# Fitting a minibinder to a helical face of UvsY

This site on UvsY poses a problem of mixed chemistry. Its helices present aromatic and aliphatic side chains, which favor being covered, close to lysines, arginines and aspartates, which need water or a polar partner. A binder has to accommodate both kinds of surface at once.

Target sequence: MWAKDSERFFDHRELPELLANDSMETPRLHAKYLQFINQFKLMLSEAEVKRKVLLREKFEYYSGKAPATVYKEKPFALKVLKGDLHVYIDSDPDLTKAQQKIDYLETCINSIDRILKQIDSRGFAIKNTIEIVKYYGIR

Starting design, a minibinder of 73 residues and three helices: MSIPEKLEEVMKAFETAMKNFDDDFDGFLFALPQAFIEVDNALDSGDEEETEKALEELLELFDAVIEYRERKS

Folding the sequences together gives this model.
């Protein structure tokens, strides 16, 4: 239901009511975001491996050392000097897209980690308040 | 606008939206993971138009939260 109605959720007229009508459990949010950050860390690890494999393939491609079937599908006839290979690698659109995904996932993980710390601080603030009341006898 | 530039714009809006974080934002926090996943799915498709659309939807989510916060204060 949530995913099916995601367009309705992004209706700007309805978002304020969603934010105001929350009676949310901090442990539920914490558990959700722990699963979420772990999921994104695995996705990042996979994306990094995929980029490394792609980089090796592109290095072979621009060096003229890829299999003949690769050149049949995507011709590349230039004789690129070893010292110039970085120009082609750095501008390769597939490697650029692979790096964009990695950058995005890293940004997401950093954001999720920040959110987790905020969620943790709710529980810590409640616990500290209870301990202060016990220690000082605040009425 | 290029995808890297759009991503930077989205992340600036995120930083603004997360200022003064409090309990009023729980509905937003429940929605955010799916929005992040939708951008990742678009990146996997290799379709720049789909990726730009997904990033725009994420930006709209952050802008709506910023606007709500400004009204409340």
């Amino acid at each position: 239901m949530w995913a099916k109605d995601s367009e309705r959720f992004f209706d700007h007229r309805e978002l304020p009511e969603l934010l105001a009508n929350d009676s949310m459990e901090t442990p539920r949010l914490h558990a959700k975001y722990l699963q979420f950050i772990n999921q994104f860390k695995l996705m990042l690890s996979e994306a990094e491996v995929k980029r490394k494999v792609l980089l090796r393939e592109k290095f072979e491609y621009y060096s003229g050392k890829a299999p003949a079937t690769v050149y049949k599908e995507k011709p590349f006839a230039l004789k690129v000097l070893k010292g110039d290979l970085h120009v082609y690698i750095d501008s390769d659109p597939d490697l650029t897209k692979a790096q964009q995904k990695i950058d995005y996932l890293e940004t997401c993980i950093n954001s999720i980690d920040r959110i987790l710390k905020q969620i943790d601080s709710r529980g810590f603030a409640i616990k500290n308040t209870i301990e202060i009341v016990k220690y000082y006898g605040i009425r | 606008m290029s995808i890297p530039e759009k991503l930077e714009e989205v992340m600036k809006a995120f930083e603004t939206a997360m200022k003064n974080f409090d309990d009023d934002f729980d509905g937003f926090l429940f929605a955010l993971p799916q929005a992040f996943i939708e951008v990742d799915n678009a990146l996997d498709s290799g379709d720049e138009e789909e990726t730009e659309k997904a990033l725009e939807e994420l930006l709209e989510l952050f802008d709506a939260v910023i606007e709500y916060r400004e009204r409340k204060s």

All structures and binding effects described here are predicted by computation, and none is measured. Each variant is compared with the template, the best design up to that point. Mutations always refer to the binder.

## 1. What does F21Y + E60D do?

Binder F21, in the loop after helix 1, rests against target Q118, while binder E60 in helix 3 only grazes target H12. Predicted affinity is far lower, and the starting design remains the template.

The variant cannot be placed reliably on the target. Tyrosine's hydroxyl may be awkward to accommodate, or aspartate may weaken helix 3, but the pair does not separate these possibilities.

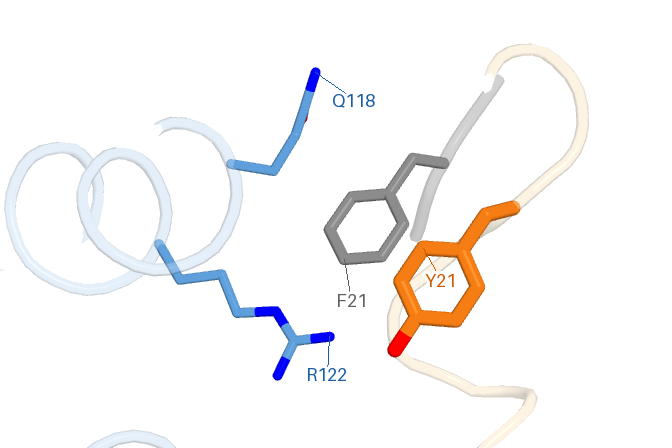
F21Y is overlaid on the template's pose near target Q118 and R122, with the old side chain gray, the new one orange and target residues blue. Dashes in these pictures mark polar contacts in a single prediction; the discussion ignores those that don't recur across predictions.

## 2. How does D23P + F36I fare?

Binder D23, in the same loop, forms a salt bridge with target R122. Binder F36 in helix 2 lies against target F36, F40, C108, S111 and I112, with a backbone hydrogen bond to target Y104. The modelled interface improves greatly, and this variant becomes the template.

Binder P23 trades the salt bridge for a backbone hydrogen bond to target R122, and still touches it. Binder I36 contacts target F40, Y104, C108 and I112 and keeps its hydrogen bond. As the binder shifts, its L7 gains target Q100 and its M11 gains target D103 and Y104, while helix 2 loses some contact with target K32 and Y33.

Proline may stiffen the loop, and the smaller isoleucine may let helix 1 settle closer. Neither mutation can be credited alone.

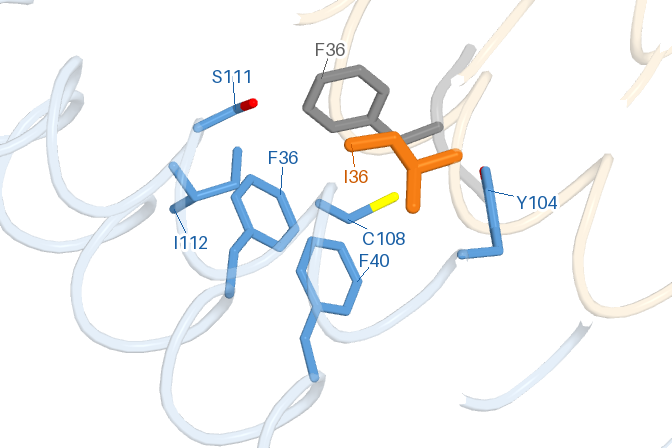
F36I is shown among target F36, F40, Y104, C108, S111 and I112.

## 3. What follows from L61Q + Y68H?

Binder L61 and Y68, both in helix 3, touch the target in the starting design but have no lasting contact in the current template. Predicted affinity falls sharply, so the template stays.

The new residues make no lasting contact either. The binder moves, ending a close approach between its D26 and target D22, which should relieve repulsion. Contacts therefore do not explain the loss. More polar side chains here might weaken the binder's own core.

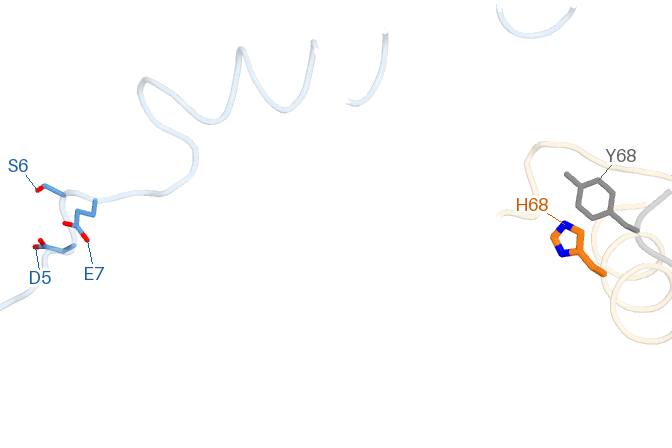
Y68H is shown with target D5, S6 and E7.

## 4. What happens with I36F + L58Y?

Binder I36 sits among target F40, Y104, C108 and I112, and binder L58 in helix 3 also touches target Y104. The modelled interface deteriorates severely, and both mutations are dropped.

No dependable binding arrangement emerges. Two added rings could crowd target Y104. However, the starting design accommodates phenylalanine at binder position 36, so that ring is not excluded in every setting.

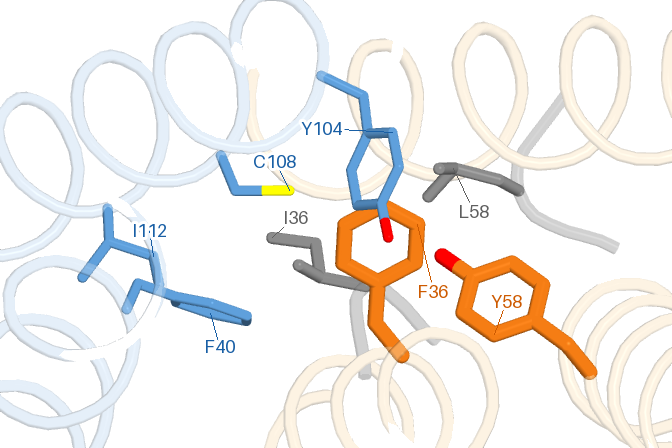
I36F + L58Y is shown with target F40, Y104, C108 and I112.

## 5. What is the effect of I36V + Y68F?

Binder I36, in its hydrophobic patch, loses a carbon, and binder Y68, with no regular target partner, loses its hydroxyl. This variant has much lower predicted affinity and is set aside.

In a shifted pose, binder V36 touches target F36, F40 and C108. It keeps the backbone hydrogen bond to target Y104 but no longer nestles against that residue or target I112. New contacts from binder P4 to target Q100 and binder I37 to target F36 evidently do not compensate. Valine may underfill the patch, although Y68F could also contribute.

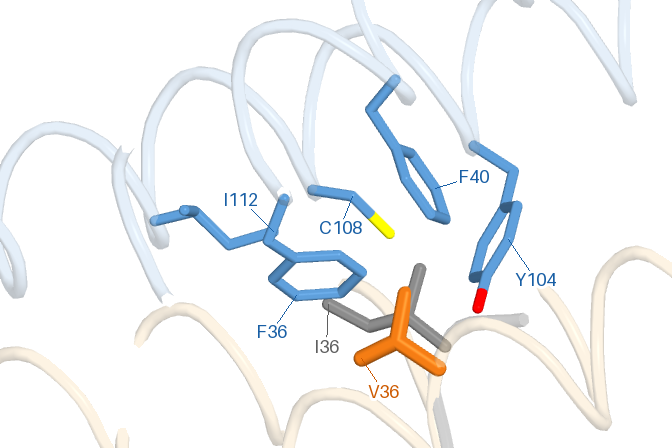
I36V is shown among target F36, F40, Y104, C108 and I112.

## 6. Where does P4D + R71A lead?

Binder P4, early in helix 1, brushes target Q100, and binder R71, late in helix 3, has no consistent partner on the target. The modelled interface deteriorates greatly, leaving the template in place.

Binder D4 still only brushes target Q100, and binder A71 gains nothing. The binder repositions, again separating its D26 from target D22. These contacts offer no clear explanation, though both mutations make an already acidic binder more negative.

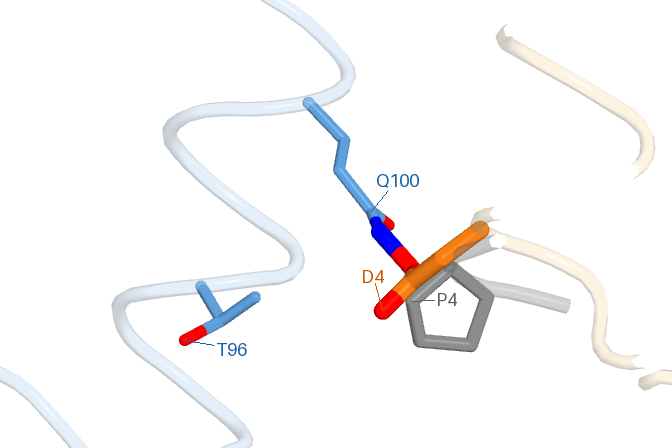
P4D is shown near target T96 and Q100.

## 7. How does the design respond to L7V + Y68K?

Binder L7 in helix 1 spans target Q100 and Y104, while binder Y68 lacks a stable contact. Predicted affinity is much lower, and neither mutation is kept.

Binder V7 reaches target Q100 but loses target Y104, and binder K68 finds no partner. With the accompanying movement, binder P4 gains a backbone hydrogen bond to target Q100, and binder D26 leaves target D22. Valine is plausibly too short to cover the tyrosine ring. Yet every variant altering binder Y68 so far does poorly, so that mutation may matter too.

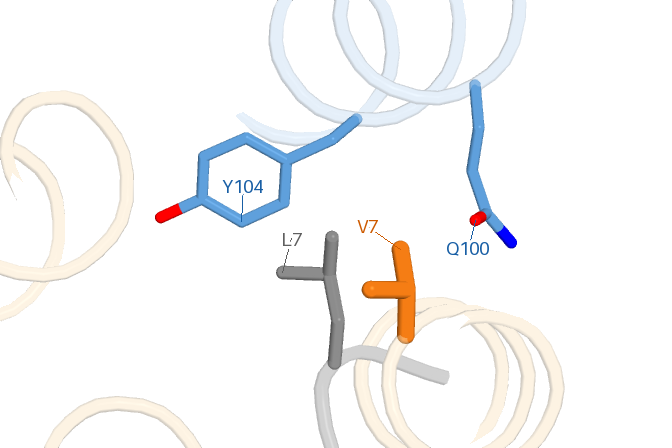
L7V is shown beside target Q100 and Y104.

## 8. What comes of P23N + I36F?

Binder P23 touches target R122 and hydrogen-bonds to it through the backbone, while binder I36 occupies the patch around target F40 and I112. A large deterioration of the modelled interface follows, and the template is retained.

The variant's position on the target is uncertain. It removes both residues introduced in variant 2, which supports the value of that pair without revealing which matters more.

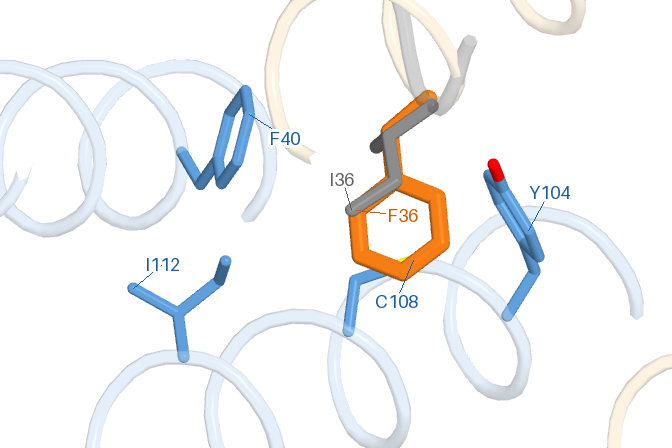
I36F is overlaid on the template's pose among target F40, Y104, C108 and I112.

## 9. What does P33L + I36L change?

Binder P33 in helix 2 lies against target Y33 and F36. One turn along, binder I36 meets target F40, Y104, C108 and I112. Predicted affinity drops steeply, and the variant is discarded.

No trustworthy pose is found, although both new residues are hydrophobic. Shape is a likely issue: leucine projects farther than proline's compact ring and branches at a different carbon from isoleucine. Either mismatch could be responsible.

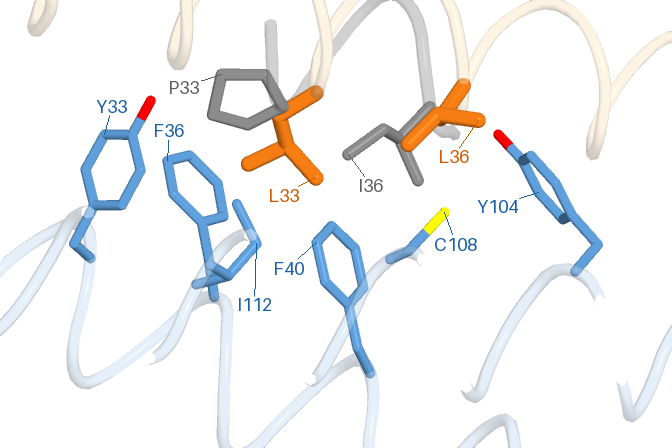
P33L + I36L is overlaid on the template's pose with target Y33, F36, F40, Y104, C108 and I112.

## 10. How does P23E + F25I turn out?

Both positions are in the binder's loop, where P23 engages target R122 and F25 has no persistent target contact. The modelled interface deteriorates badly, so the template stands.

The binder has no well-defined placement. Glutamate could in principle pair with target R122, but that possibility does not rescue the variant. Losing proline's rigidity or phenylalanine's bulk may disturb the loop.

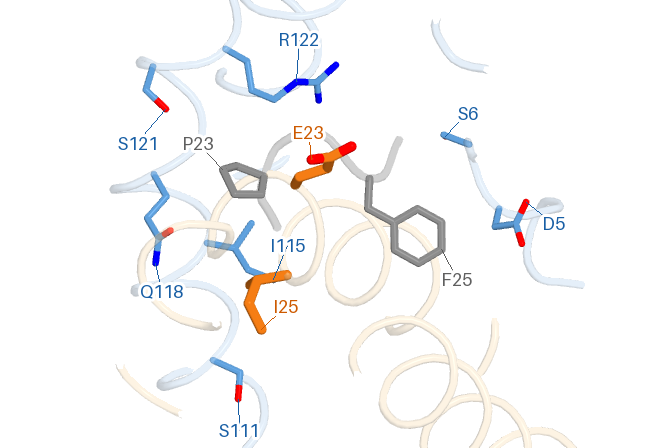
P23E + F25I is overlaid on the template's pose, with target residues including I115, Q118, S121 and R122.

## 11. What results from L7E + R71A?

Binder L7 covers target Q100 and Y104, whereas binder R71 makes no regular contact. Here predicted affinity is far lower, and the template is unchanged.

The complex cannot be modelled with confidence. A carboxylate is probably a poor substitute for leucine against an aromatic ring, consistent with a need for hydrophobic reach here. R71A also appears in the unfavorable variant 6, however, so it may share the blame.

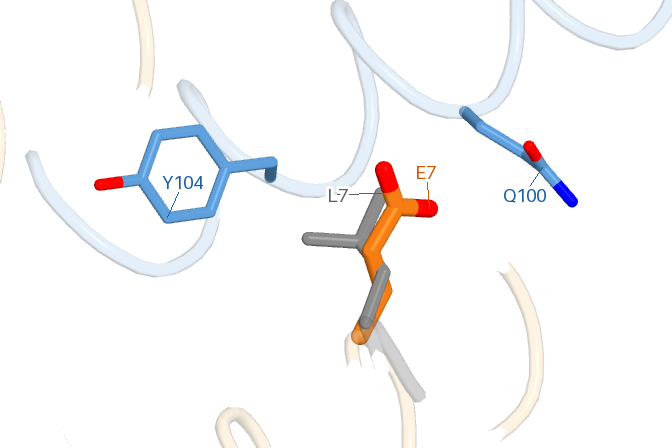
L7E is overlaid on the template's pose beside target Q100 and Y104.

## 12. What is the effect of K19A + N41K?

Binder K19 in helix 1 lightly touches target R114, and binder N41 in helix 2 has no sustained contact. Predicted affinity is higher, and this variant becomes the template, carrying D23P + F36I with it.

The binder shifts, but its A19 still only skims target R114 and its K41 has no lasting partner, so no new contact explains the gain. Removing a positive charge near arginine may ease repulsion, and both new residues generally favor helices more than those they replace. Their separate contributions are unknown.

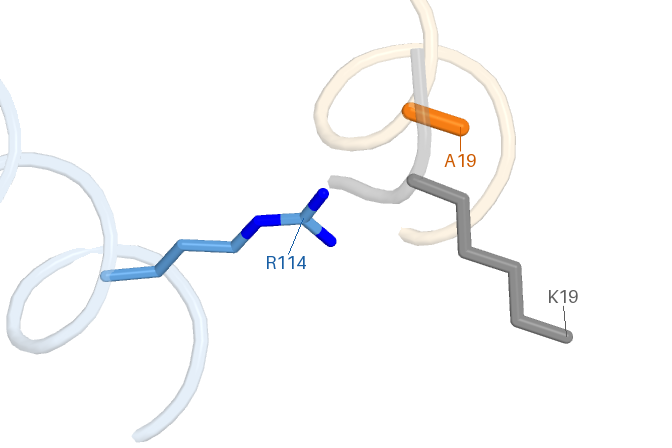
K19A is shown near target R114.

## 13. What happens with G27D + A31P?

Binder G27 and A31 lie early in helix 2, and neither consistently touches the target. The modelled interface deteriorates drastically, and the mutations are not carried forward.

No reliable pose remains. The cause may be internal: proline removes a backbone hydrogen-bond donor and could distort the helix, while aspartate adds bulk and charge where glycine has no side chain.

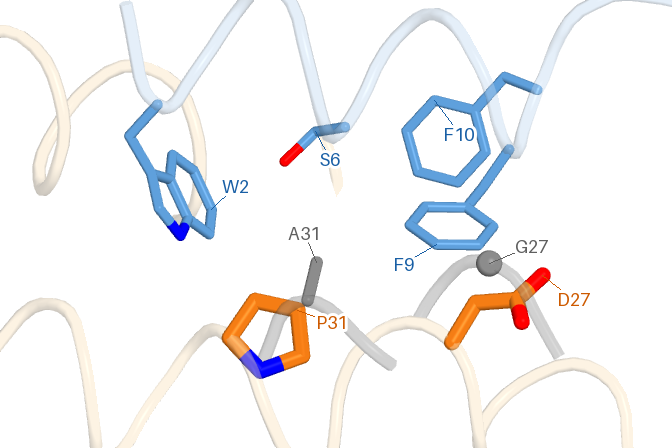
G27D + A31P is overlaid on the template's pose with target W2, S6, F9 and F10.

## 14. Where does A35N + D44M lead?

In helix 2, binder A35 just reaches target Y104, and binder D44 forms a salt bridge with target K101. The pair gives far lower predicted affinity and is rejected.

The variant has no convincing docked position. Methionine cannot form the salt bridge, and asparagine introduces a larger, polar group beside target Y104. Either could account for the loss.

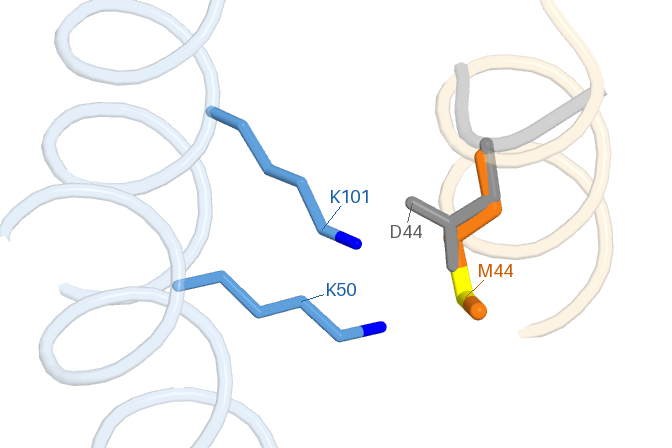
D44M is overlaid on the template's pose near target K50 and K101.

## 15. How does E8P + F14L fare?

In helix 1, binder E8 has no fixed target partner, and binder F14 lies across target T107, C108 and S111. The modelled interface deteriorates, though less severely than in the other losses, and the template stays.

Binder L14 retains those same partners, binder P8 grazes target Q100, and binder I37 gains target F36. The contacts alone do not explain the decline. Leucine may cover the surface less fully, or proline may strain helix 1.

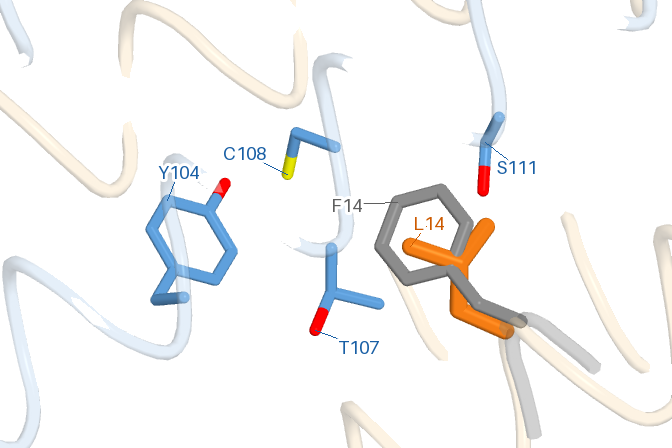
F14L is shown with target Y104, T107, C108 and S111.

## 16. What follows from F21A + P33I?

Binder F21 in the loop contacts target I115 and Q118, and binder P33 in helix 2 meets target Y33 and F36. Predicted affinity is much lower, and the template is kept.

The pose is too uncertain to assign new contacts. Alanine probably leaves target I115 less covered, while isoleucine may crowd the target's aromatic pair, as leucine may in variant 9.

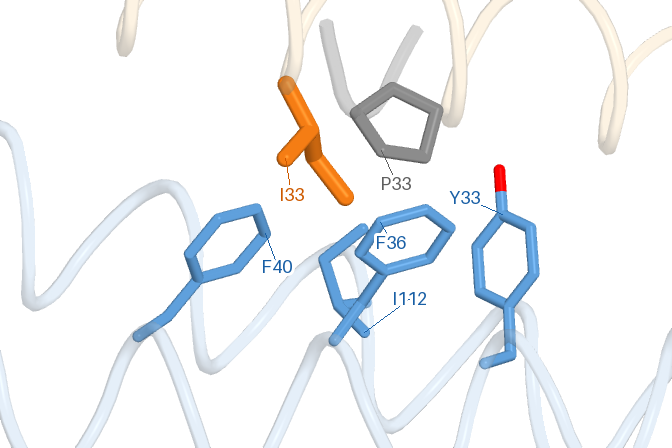
P33I is overlaid on the template's pose with target Y33, F36, F40 and I112.

## The resulting design and what UvsY favors

The best design is variant 12, which differs from the start by K19A + D23P + F36I + N41K. Its interface is modelled with confidence, and its predicted affinity is far higher than that of the starting design.

Final sequence: MSIPEKLEEVMKAFETAMANFDPDFDGFLFALPQAIIEVDKALDSGDEEETEKALEELLELFDAVIEYRERKS

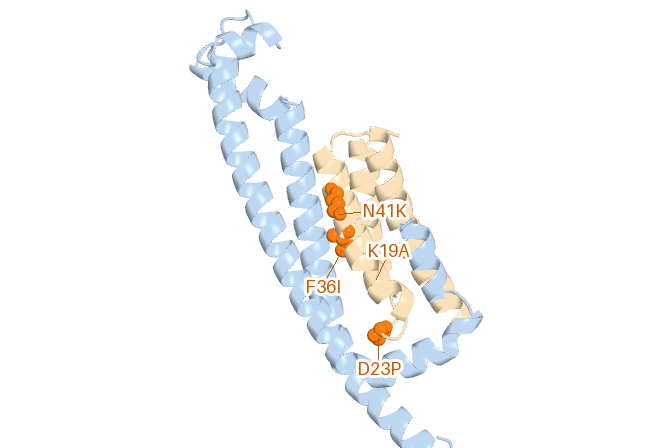
The whole final complex is shown with the target pale blue, the binder pale orange and the side chains that differ from the start as orange spheres.

The predictions favor a closely fitted hydrophobic center. Binder position 36 does best with isoleucine against target F40, Y104, C108 and I112, flanked by compact P33 against target Y33 and F36. Binder L29, F30 and I37 extend this surface over target L29, Y33 and F40. Target Y104 is a hub, also covered by binder L7, M11, V39 and L58. Binder F14, M18 and F21 supply large nonpolar side chains along the target helix from T107 to Q118.

At the edges, the predictions favor polar complementarity: acidic binder D40 and D44 for target K101, and binder D26 plus the backbone of P23 for target R122. Alanine at binder position 19, near target R114, is favored together with lysine at position 41.

The predictions argue against shortening or charging binder L7, resizing or reshaping the side chains at binder positions 21, 33 and 36, removing the acid at 44, and adding prolines within helices. Even residues without target contacts, such as binder Y68, deserve care. Because every variant changes two positions, these preferences are inferences from pairs of mutations.